# Side-chain swaps in a nanobody against adenylate kinase

The starting design was a nanobody (VHH) modelled against adenylate kinase from Nocardioides sp., touching it with all three CDR loops and part of the framework. All structures here were computed, so every effect on binding is a prediction rather than a measurement.

Target: MRLIIMGPPGAGKGTQAKYIAEHFKIPAISTGDIFRANVTEGTPLGVEAKRYMDAGEYVPDEVTNRMVRNRIDEPDAVGGFLLDGYPRTVAQVEELDGMIRFTGHRLDAVVCLTVDQDEIVGRLLQRAQVEGRADDTEDVIRRRQDLYLEQTAPLIEIYKQRDLVHEVDGIGEVDEVTARIFQALDVIPES

Starting design: QLQLVETGGGLVKPGGSLRLSCVVSGFSIILYEMAWVRQAPGKELEWVSSIDLIYHLMYYEDSVKGRFTISTDNAKNTLYLQMSSLKPEDTAVYYCARESDYDDGGIYDHWGQGTQVTVSS

The two are predicted to dock like this:
Amino acid sequence: MRLIIMGPPGAGKGTQAKYIAEHFKIPAISTGDIFRANVTEGTPLGVEAKRYMDAGEYVPDEVTNRMVRNRIDEPDAVGGFLLDGYPRTVAQVEELDGMIRFTGHRLDAVVCLTVDQDEIVGRLLQRAQVEGRADDTEDVIRRRQDLYLEQTAPLIEIYKQRDLVHEVDGIGEVDEVTARIFQALDVIPES
Amino acid sequence: QLQLVETGGGLVKPGGSLRLSCVVSGFSIILYEMAWVRQAPGKELEWVSSIDLIYHLMYYEDSVKGRFTISTDNAKNTLYLQMSSLKPEDTAVYYCARESDYDDGGIYDHWGQGTQVTVSS
Repeated sequence: MRLIIMGPPGAGKGTQAKYIAEHFKIPAISTGDIFRANVTEGTPLGVEAKRYMDAGEYVPDEVTNRMVRNRIDEPDAVGGFLLDGYPRTVAQVEELDGMIRFTGHRLDAVVCLTVDQDEIVGRLLQRAQVEGRADDTEDVIRRRQDLYLEQTAPLIEIYKQRDLVHEVDGIGEVDEVTARIFQALDVIPES
Repeated sequence: QLQLVETGGGLVKPGGSLRLSCVVSGFSIILYEMAWVRQAPGKELEWVSSIDLIYHLMYYEDSVKGRFTISTDNAKNTLYLQMSSLKPEDTAVYYCARESDYDDGGIYDHWGQGTQVTVSS
């Protein structure tokens, strides 16, 4: 099972990614984790990425794409994976397509958690209150949601045109949301 | 031990400029979304700007767009906010913050002590 998960910050994406990964026996892989691992381990790509960053330059997509390719080719990911945070651009959608097709496989689904913005704001404000911090205001949270939606809309449209998108209501208890995700995914043939 | 230390605040006249610095230790700023957040007297926290170097993304709150610039010096592990054309309504304590790595994020969970910016004629 080769999956992408999308959802705005605070939608519960990380919790659901954990349960999806456990259910299908696949790694949950985030772009941030890939970068952190390569940089801290000092891989050739991590050294190259750090050189750009230390020079005050942005890491070229070619470097990012190679890191993702290397990660999904690792032994624990040969049977599938769940990606979070990649692709982030239209060009990267095409790169991921090439990576998966080269191995004789296909992307199986894109899980899009949908949550009303007011619900996400309420969740995040309650979490901040429990932790004894008033660090995230409603305005801060709402702006982060808006930025995410602006950024991901073109990618979701591409995947919808390919009939890969499964929009899943993220409102409810963790178990209820997980059950909706598995209902959407269990009709897809496993490789 | 994670530390974020803001400096560069002060008193400035309207139309003036300041550059805030946030020196970070205990983690690399190139691996996390970093932000500037401010709190005016008697008001709630207001997000000002964010930078994510992994994705080459920089964002600004509408009222500061075109006047403020977020940047980094990665070799010094330092985040900057260049503020120009300052207005009295920019008066606030300015905090440097790092995104949470808990679950799917959505909040900033590491904060500095803040630096005071006062814009007054």

Numbering is sequential along each chain. CDR1 lay against target R36 and M53, and CDR2 against target F35, Y58 and R88. CDR3 reached target G10 to T15 and R144, while the framework covered target D135 to L147.

## Step 1: L31M+I54R+H56G

Binder L31 touched target R36, also through a backbone hydrogen bond, while I54 rested on target F35 and H56 on target Y58. The variant was a better predicted binder and was kept. M31 lost the hydrogen bond, G56 hardly reached Y58, and R54 added target G32 despite lying near positive R36. No single swap could be credited.

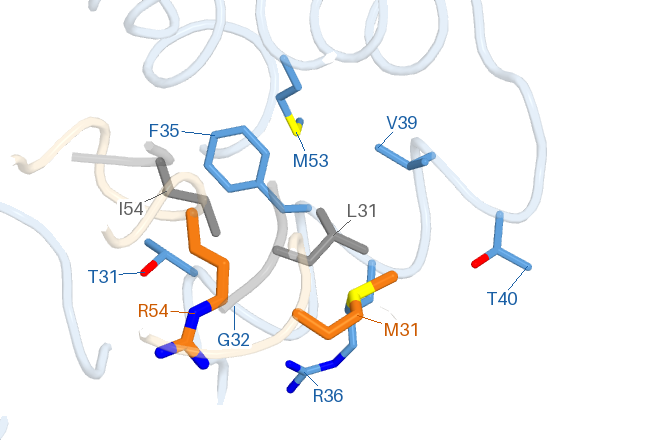
I54R and L31M near target F35 and R36, with old side chains gray, new ones orange and target residues blue. Only one of the repeated predictions is pictured each time, with dashes for its possible hydrogen bonds; only those that persist from model to model count as bonds in the text.

## Step 2: M31L+R54F+M58I

Binder M31 lay on target R36, R54 on target G32 and F35, and M58 on target Y58. Predicted binding hardly changed, and the swaps were dropped. L31 and F54 both met target F35, and I58 kept Y58. Lost hydrogen bonds to target Q151 and R144 may have offset the added hydrophobic contact.

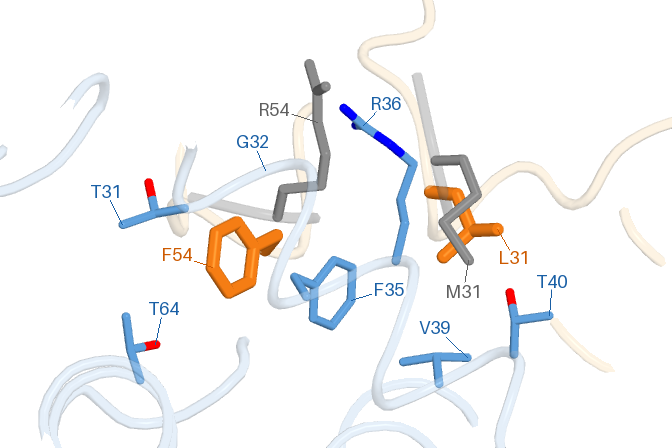
R54F and M31L beside target F35, R36 and T64.

## Step 3: L53R

In CDR2, L53 leaned on target M53. The predicted effect was probably negative, so leucine stayed. Arginine reached target E57 and Y58 instead, while binder E99 lost its salt bridge to target R144, perhaps an unfavorable trade.

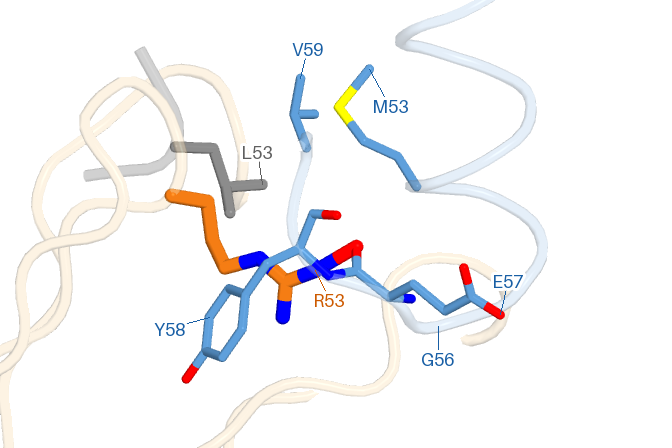
L53R with target M53, E57 and Y58.

## Step 4: Y55H

Y55 in CDR2 sat among target T31, G85 and R88, hydrogen bonding to T31. The calculation disfavored histidine, and it was discarded. No reliable pose emerged to explain why.

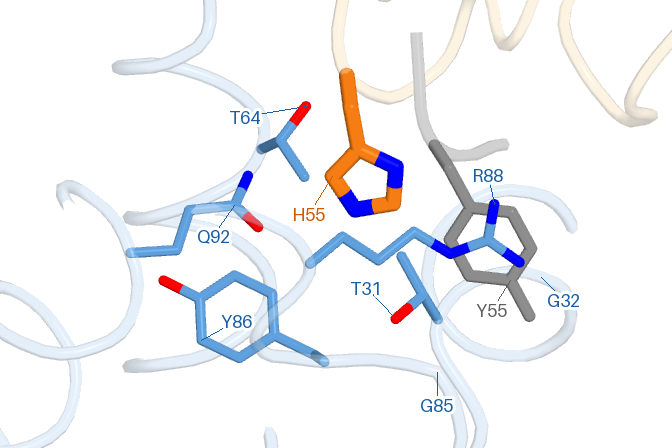
Y55H near target T31, G85 and R88.

## Step 5: M58L+Y59M+Y108E

Binder M58 touched target Y58, Y59 met target L147 and Q151, and Y108 met target V140 and R144. The calculation had no preference, and none was kept. In a shifted pose, E108 formed a salt bridge with R144 but approached negative target D135. Binder E33 lost its own R144 bridge and M59 lacked the Q151 hydrogen bond, so gains and losses may have cancelled.

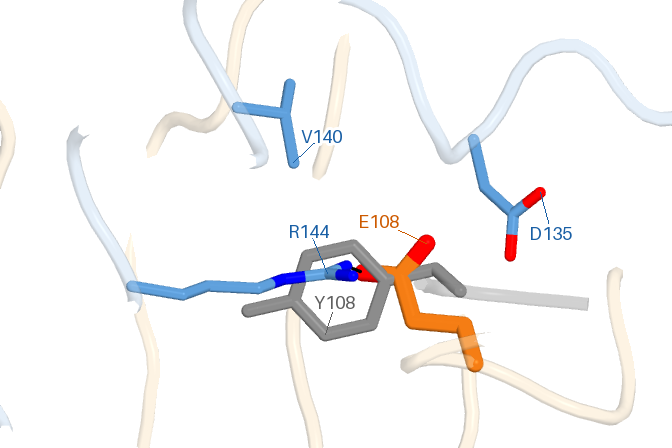
Y108E with target D135, V140 and R144.

## Step 6: M31E+E33D+Y102D

In CDR1, M31 contacted target R36 and E33 paired with target R144; in CDR3, Y102 lay on target R127. This was a poorer predicted binder and was set aside. It could not be placed with confidence, leaving the responsible swap unknown.

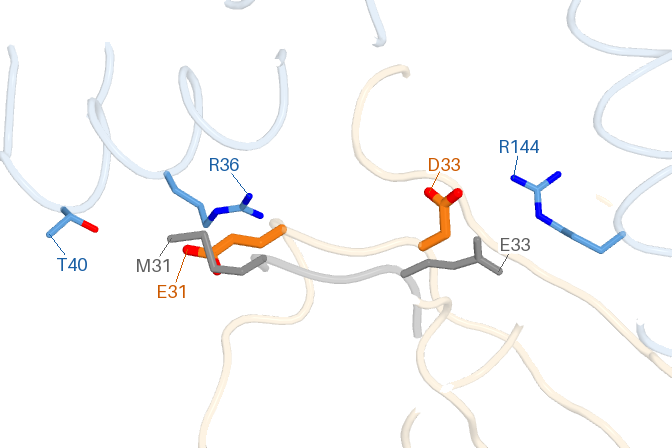
M31E and E33D with target R36 and R144.

## Step 7: I30V

I30 in CDR1 rested on target M53. The predicted effect was neutral, and isoleucine remained. Valine kept the contact, suggesting that the extra methyl group mattered little.

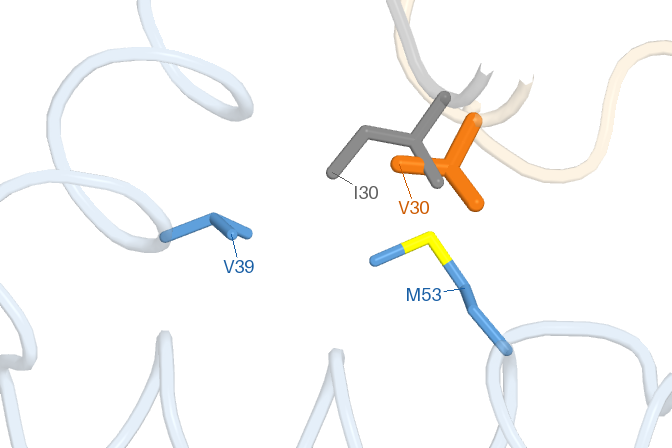
I30V beside target V39 and M53.

## Step 8: R54G+E99R+D104E

Binder R54 touched target G32 and F35, E99 paired with target R144, and D104 hydrogen bonded to the backbone of target K13 and G14. The combination was strongly disfavored by the calculation and dropped. No dependable pose resulted. Placing arginine opposite R144 plausibly caused repulsion, but the other swaps may also have hurt.

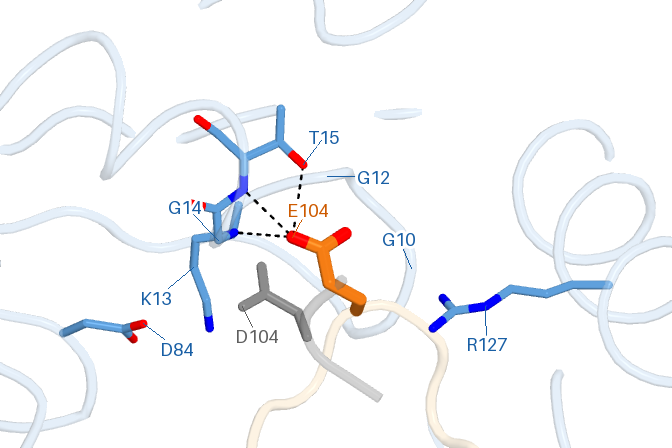
D104E near target K13, G14 and T15.

## Step 9: Y55S+I107Y

Binder Y55 contacted target T31, G85 and R88, while I107 in CDR3 lay against target L124, R127 and I141. Predicted binding stayed level, and neither swap was retained. The pose moved, with serine giving up the ring's contacts and Y107 adding target A128 and a hydrogen bond to the R127 backbone. One may have compensated for the other.

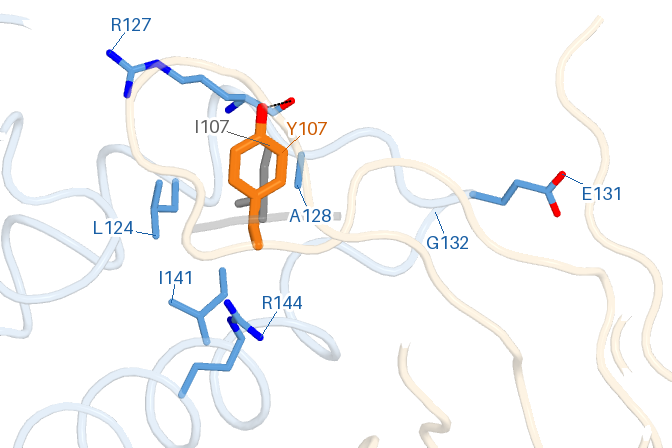
I107Y among target L124, R127, A128 and I141.

## Step 10: Y55F+E99D+G105T

Binder Y55 hydrogen bonded to target T31, E99 paired with target R144, and G105 grazed target G10, L124 and R127. The result was a far better predicted binder and became the best design so far. F55 nestled against target T31, F35 and R88, D99 kept the salt bridge, and T105 made little contact. The pose shifted, and framework Q39 and L45 gained hydrogen bonds to target D136. This reseating may explain the gain.

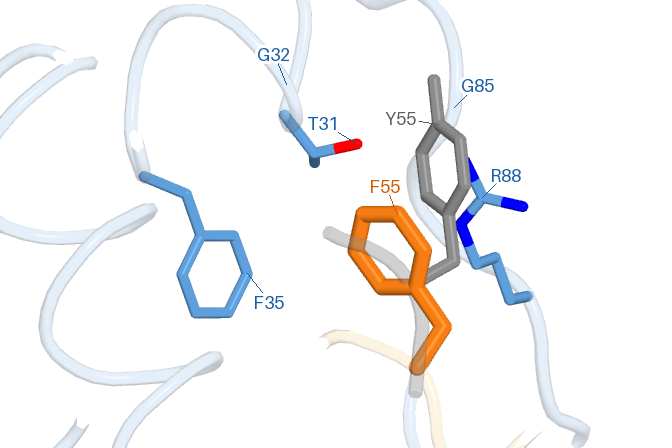
Y55F among target T31, F35 and R88.

## Step 11: F55Y

Binder F55 lay against target T31, F35 and R88. Restoring the hydroxyl made no appreciable predicted difference, so phenylalanine stayed. Tyrosine hydrogen bonded to target T31 and G32, perhaps only repaying the cost of burying a polar group. The previous gain therefore probably came from E99D, G105T or both.

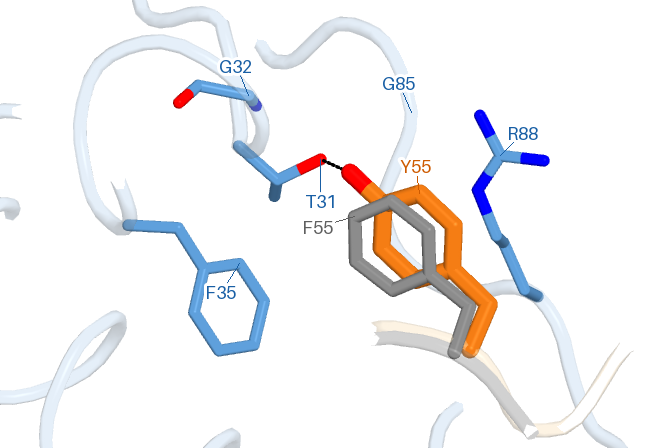
F55Y with target T31, G32 and F35.

## Step 12: Y102S

Y102 in CDR3 now touched target S30 and D33. The calculation favored serine, which was carried forward. It had no stable target contact, but binder E33 regained its bridge to target R144, and framework W47 returned to target V140. Removing the bulky ring may have let the nanobody settle better.

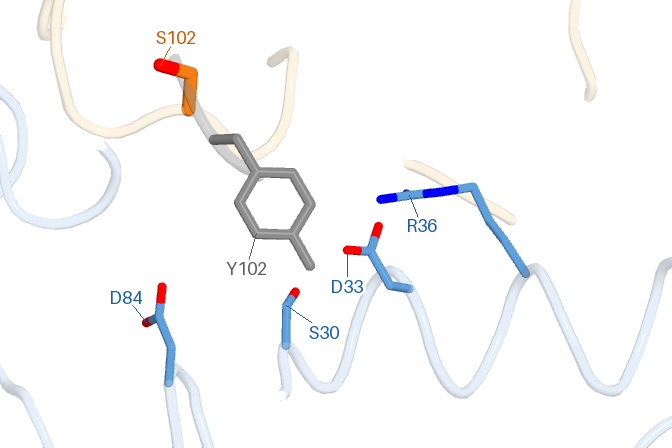
Y102S near target S30 and D33.

## Step 13: M31L

Binder M31 touched target R36, V39 and M53. The predicted effect was positive, and leucine was kept. It held R36 and V39, including the backbone hydrogen bond to R36, while binder R54 picked up M53. Leucine may have fitted this pose more neatly; the same swap had shown no net benefit with different companions in step 2.

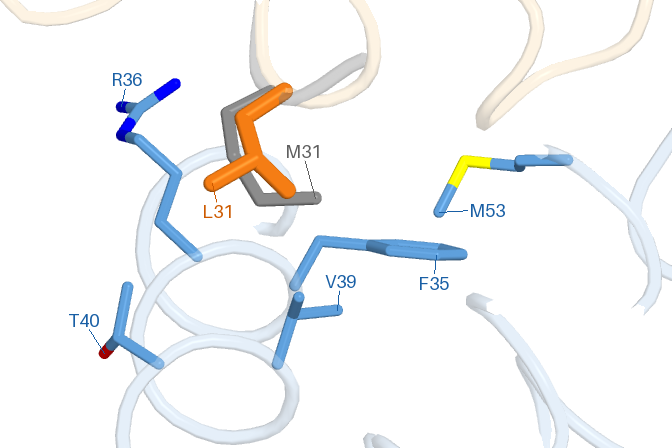
M31L beside target R36, V39 and M53.

## Step 14: L57E+I107L

Binder L57 only brushed target R88 and Q151, and I107 lay on target L124 and I141. Slightly favored by the calculation, the pair entered the best design so far. Binder E57 formed a salt bridge with R88 and a hydrogen bond with Q151, while L107 traded L124 for target T137. The polar contacts could explain the gain, though neither swap was tested alone.

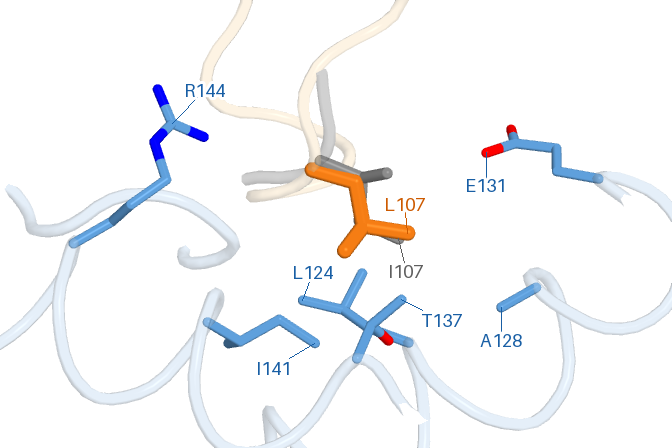
I107L with target L124, T137 and I141.

## Step 15: I29V+M58I

I29 in CDR1 had no lasting target contact, and M58 in CDR2 rested on target Y58. The variant was a comparable predicted binder and was not adopted. V29 stayed off the interface and I58 kept Y58, consistent with tolerance of similar hydrophobic residues.

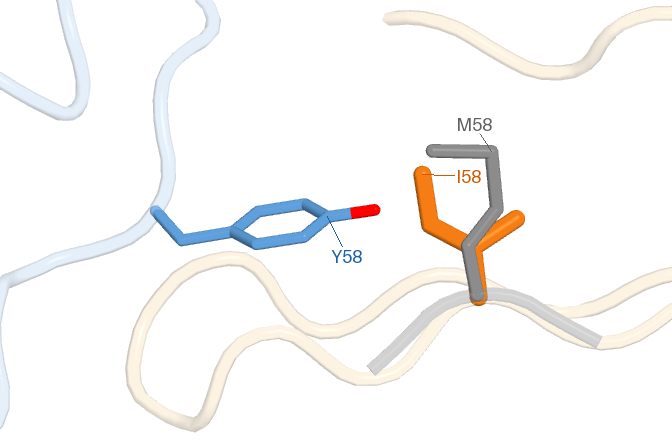
M58I against target Y58.

## Step 16: L107V

Binder L107 touched target T137 and I141. The calculation was indifferent, and leucine remained. Valine reached both residues, so a smaller aliphatic group apparently sufficed.

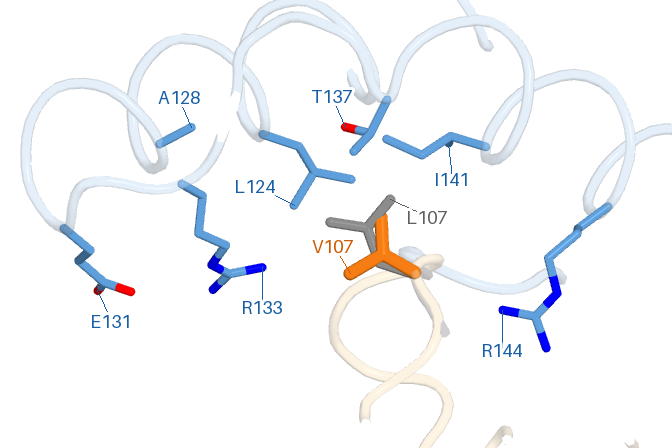
L107V near target T137 and I141.

## Step 17: G56F

Binder G56 scarcely reached target Y58. Predicted binding was essentially unchanged, and glycine stayed. The ring lay on target E57 and Y58, but this extra contact seemed to add little.

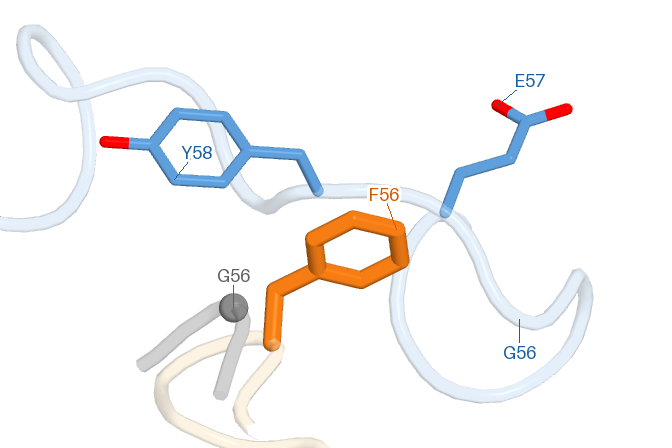
Binder G56F beside target E57 and Y58.

## Step 18: L31W

Binder L31 contacted target R36 and V39, with a backbone hydrogen bond to R36. Tryptophan gave a poorer predicted binder and was rejected. It added target F35 but lost the hydrogen bond, and binder Y32 left R36. The large ring may have displaced CDR1.

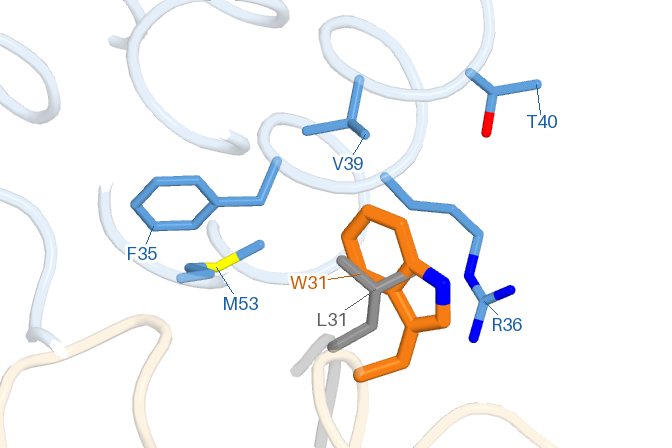
L31W with target F35, R36 and V39.

## The resulting design

The best design overall came from step 14 and was a far better predicted binder than the start, with a confidently modelled interface. It carried I54R+Y55F+H56G+L57E+E99D+Y102S+G105T+I107L.

Final design: QLQLVETGGGLVKPGGSLRLSCVVSGFSIILYEMAWVRQAPGKELEWVSSIDLRFGEMYYEDSVKGRFTISTDNAKNTLYLQMSSLKPEDTAVYYCARDSDSDDTGLYDHWGQGTQVTVSS

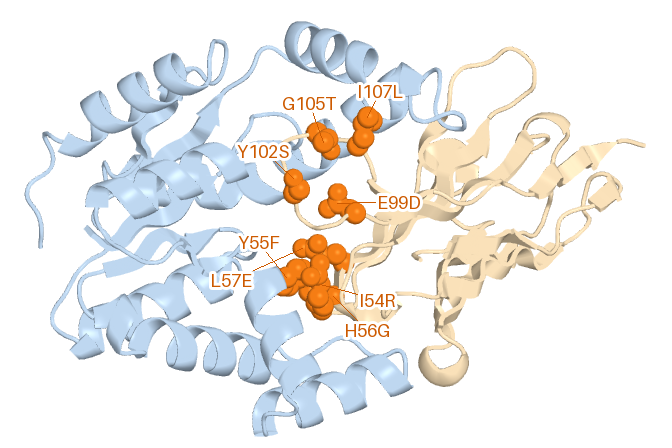
The final complex, with the target pale blue, the binder pale orange and side chains that differ from the start as orange spheres.

## What this target wants

The predictions favored a binder with acidic side chains facing the target's basic ones: E33 and D99 at target R144, E57 at target R88, D101 at target R36 and D103 at target K13. These pairings were not tested individually, and adding acid was no general remedy, as M31E+E33D+Y102D showed.

Hydrophobic contacts carried much of the remaining modelled interface, including framework L45 and W47 and CDR3 Y108 along target D136 to L147. On the binder, the calculation preferred leucine at 31, phenylalanine or tyrosine over histidine at 55, and small serine over tyrosine at 102. Positions 30, 58 and 107 tolerated similar aliphatic residues.

The predictions argued against tryptophan at binder position 31, probably against arginine at 53, and strongly against the combination that reversed the charge at 99. Extra contacts alone often brought no predicted benefit, whereas the largest gain accompanied a change in how the whole nanobody sat.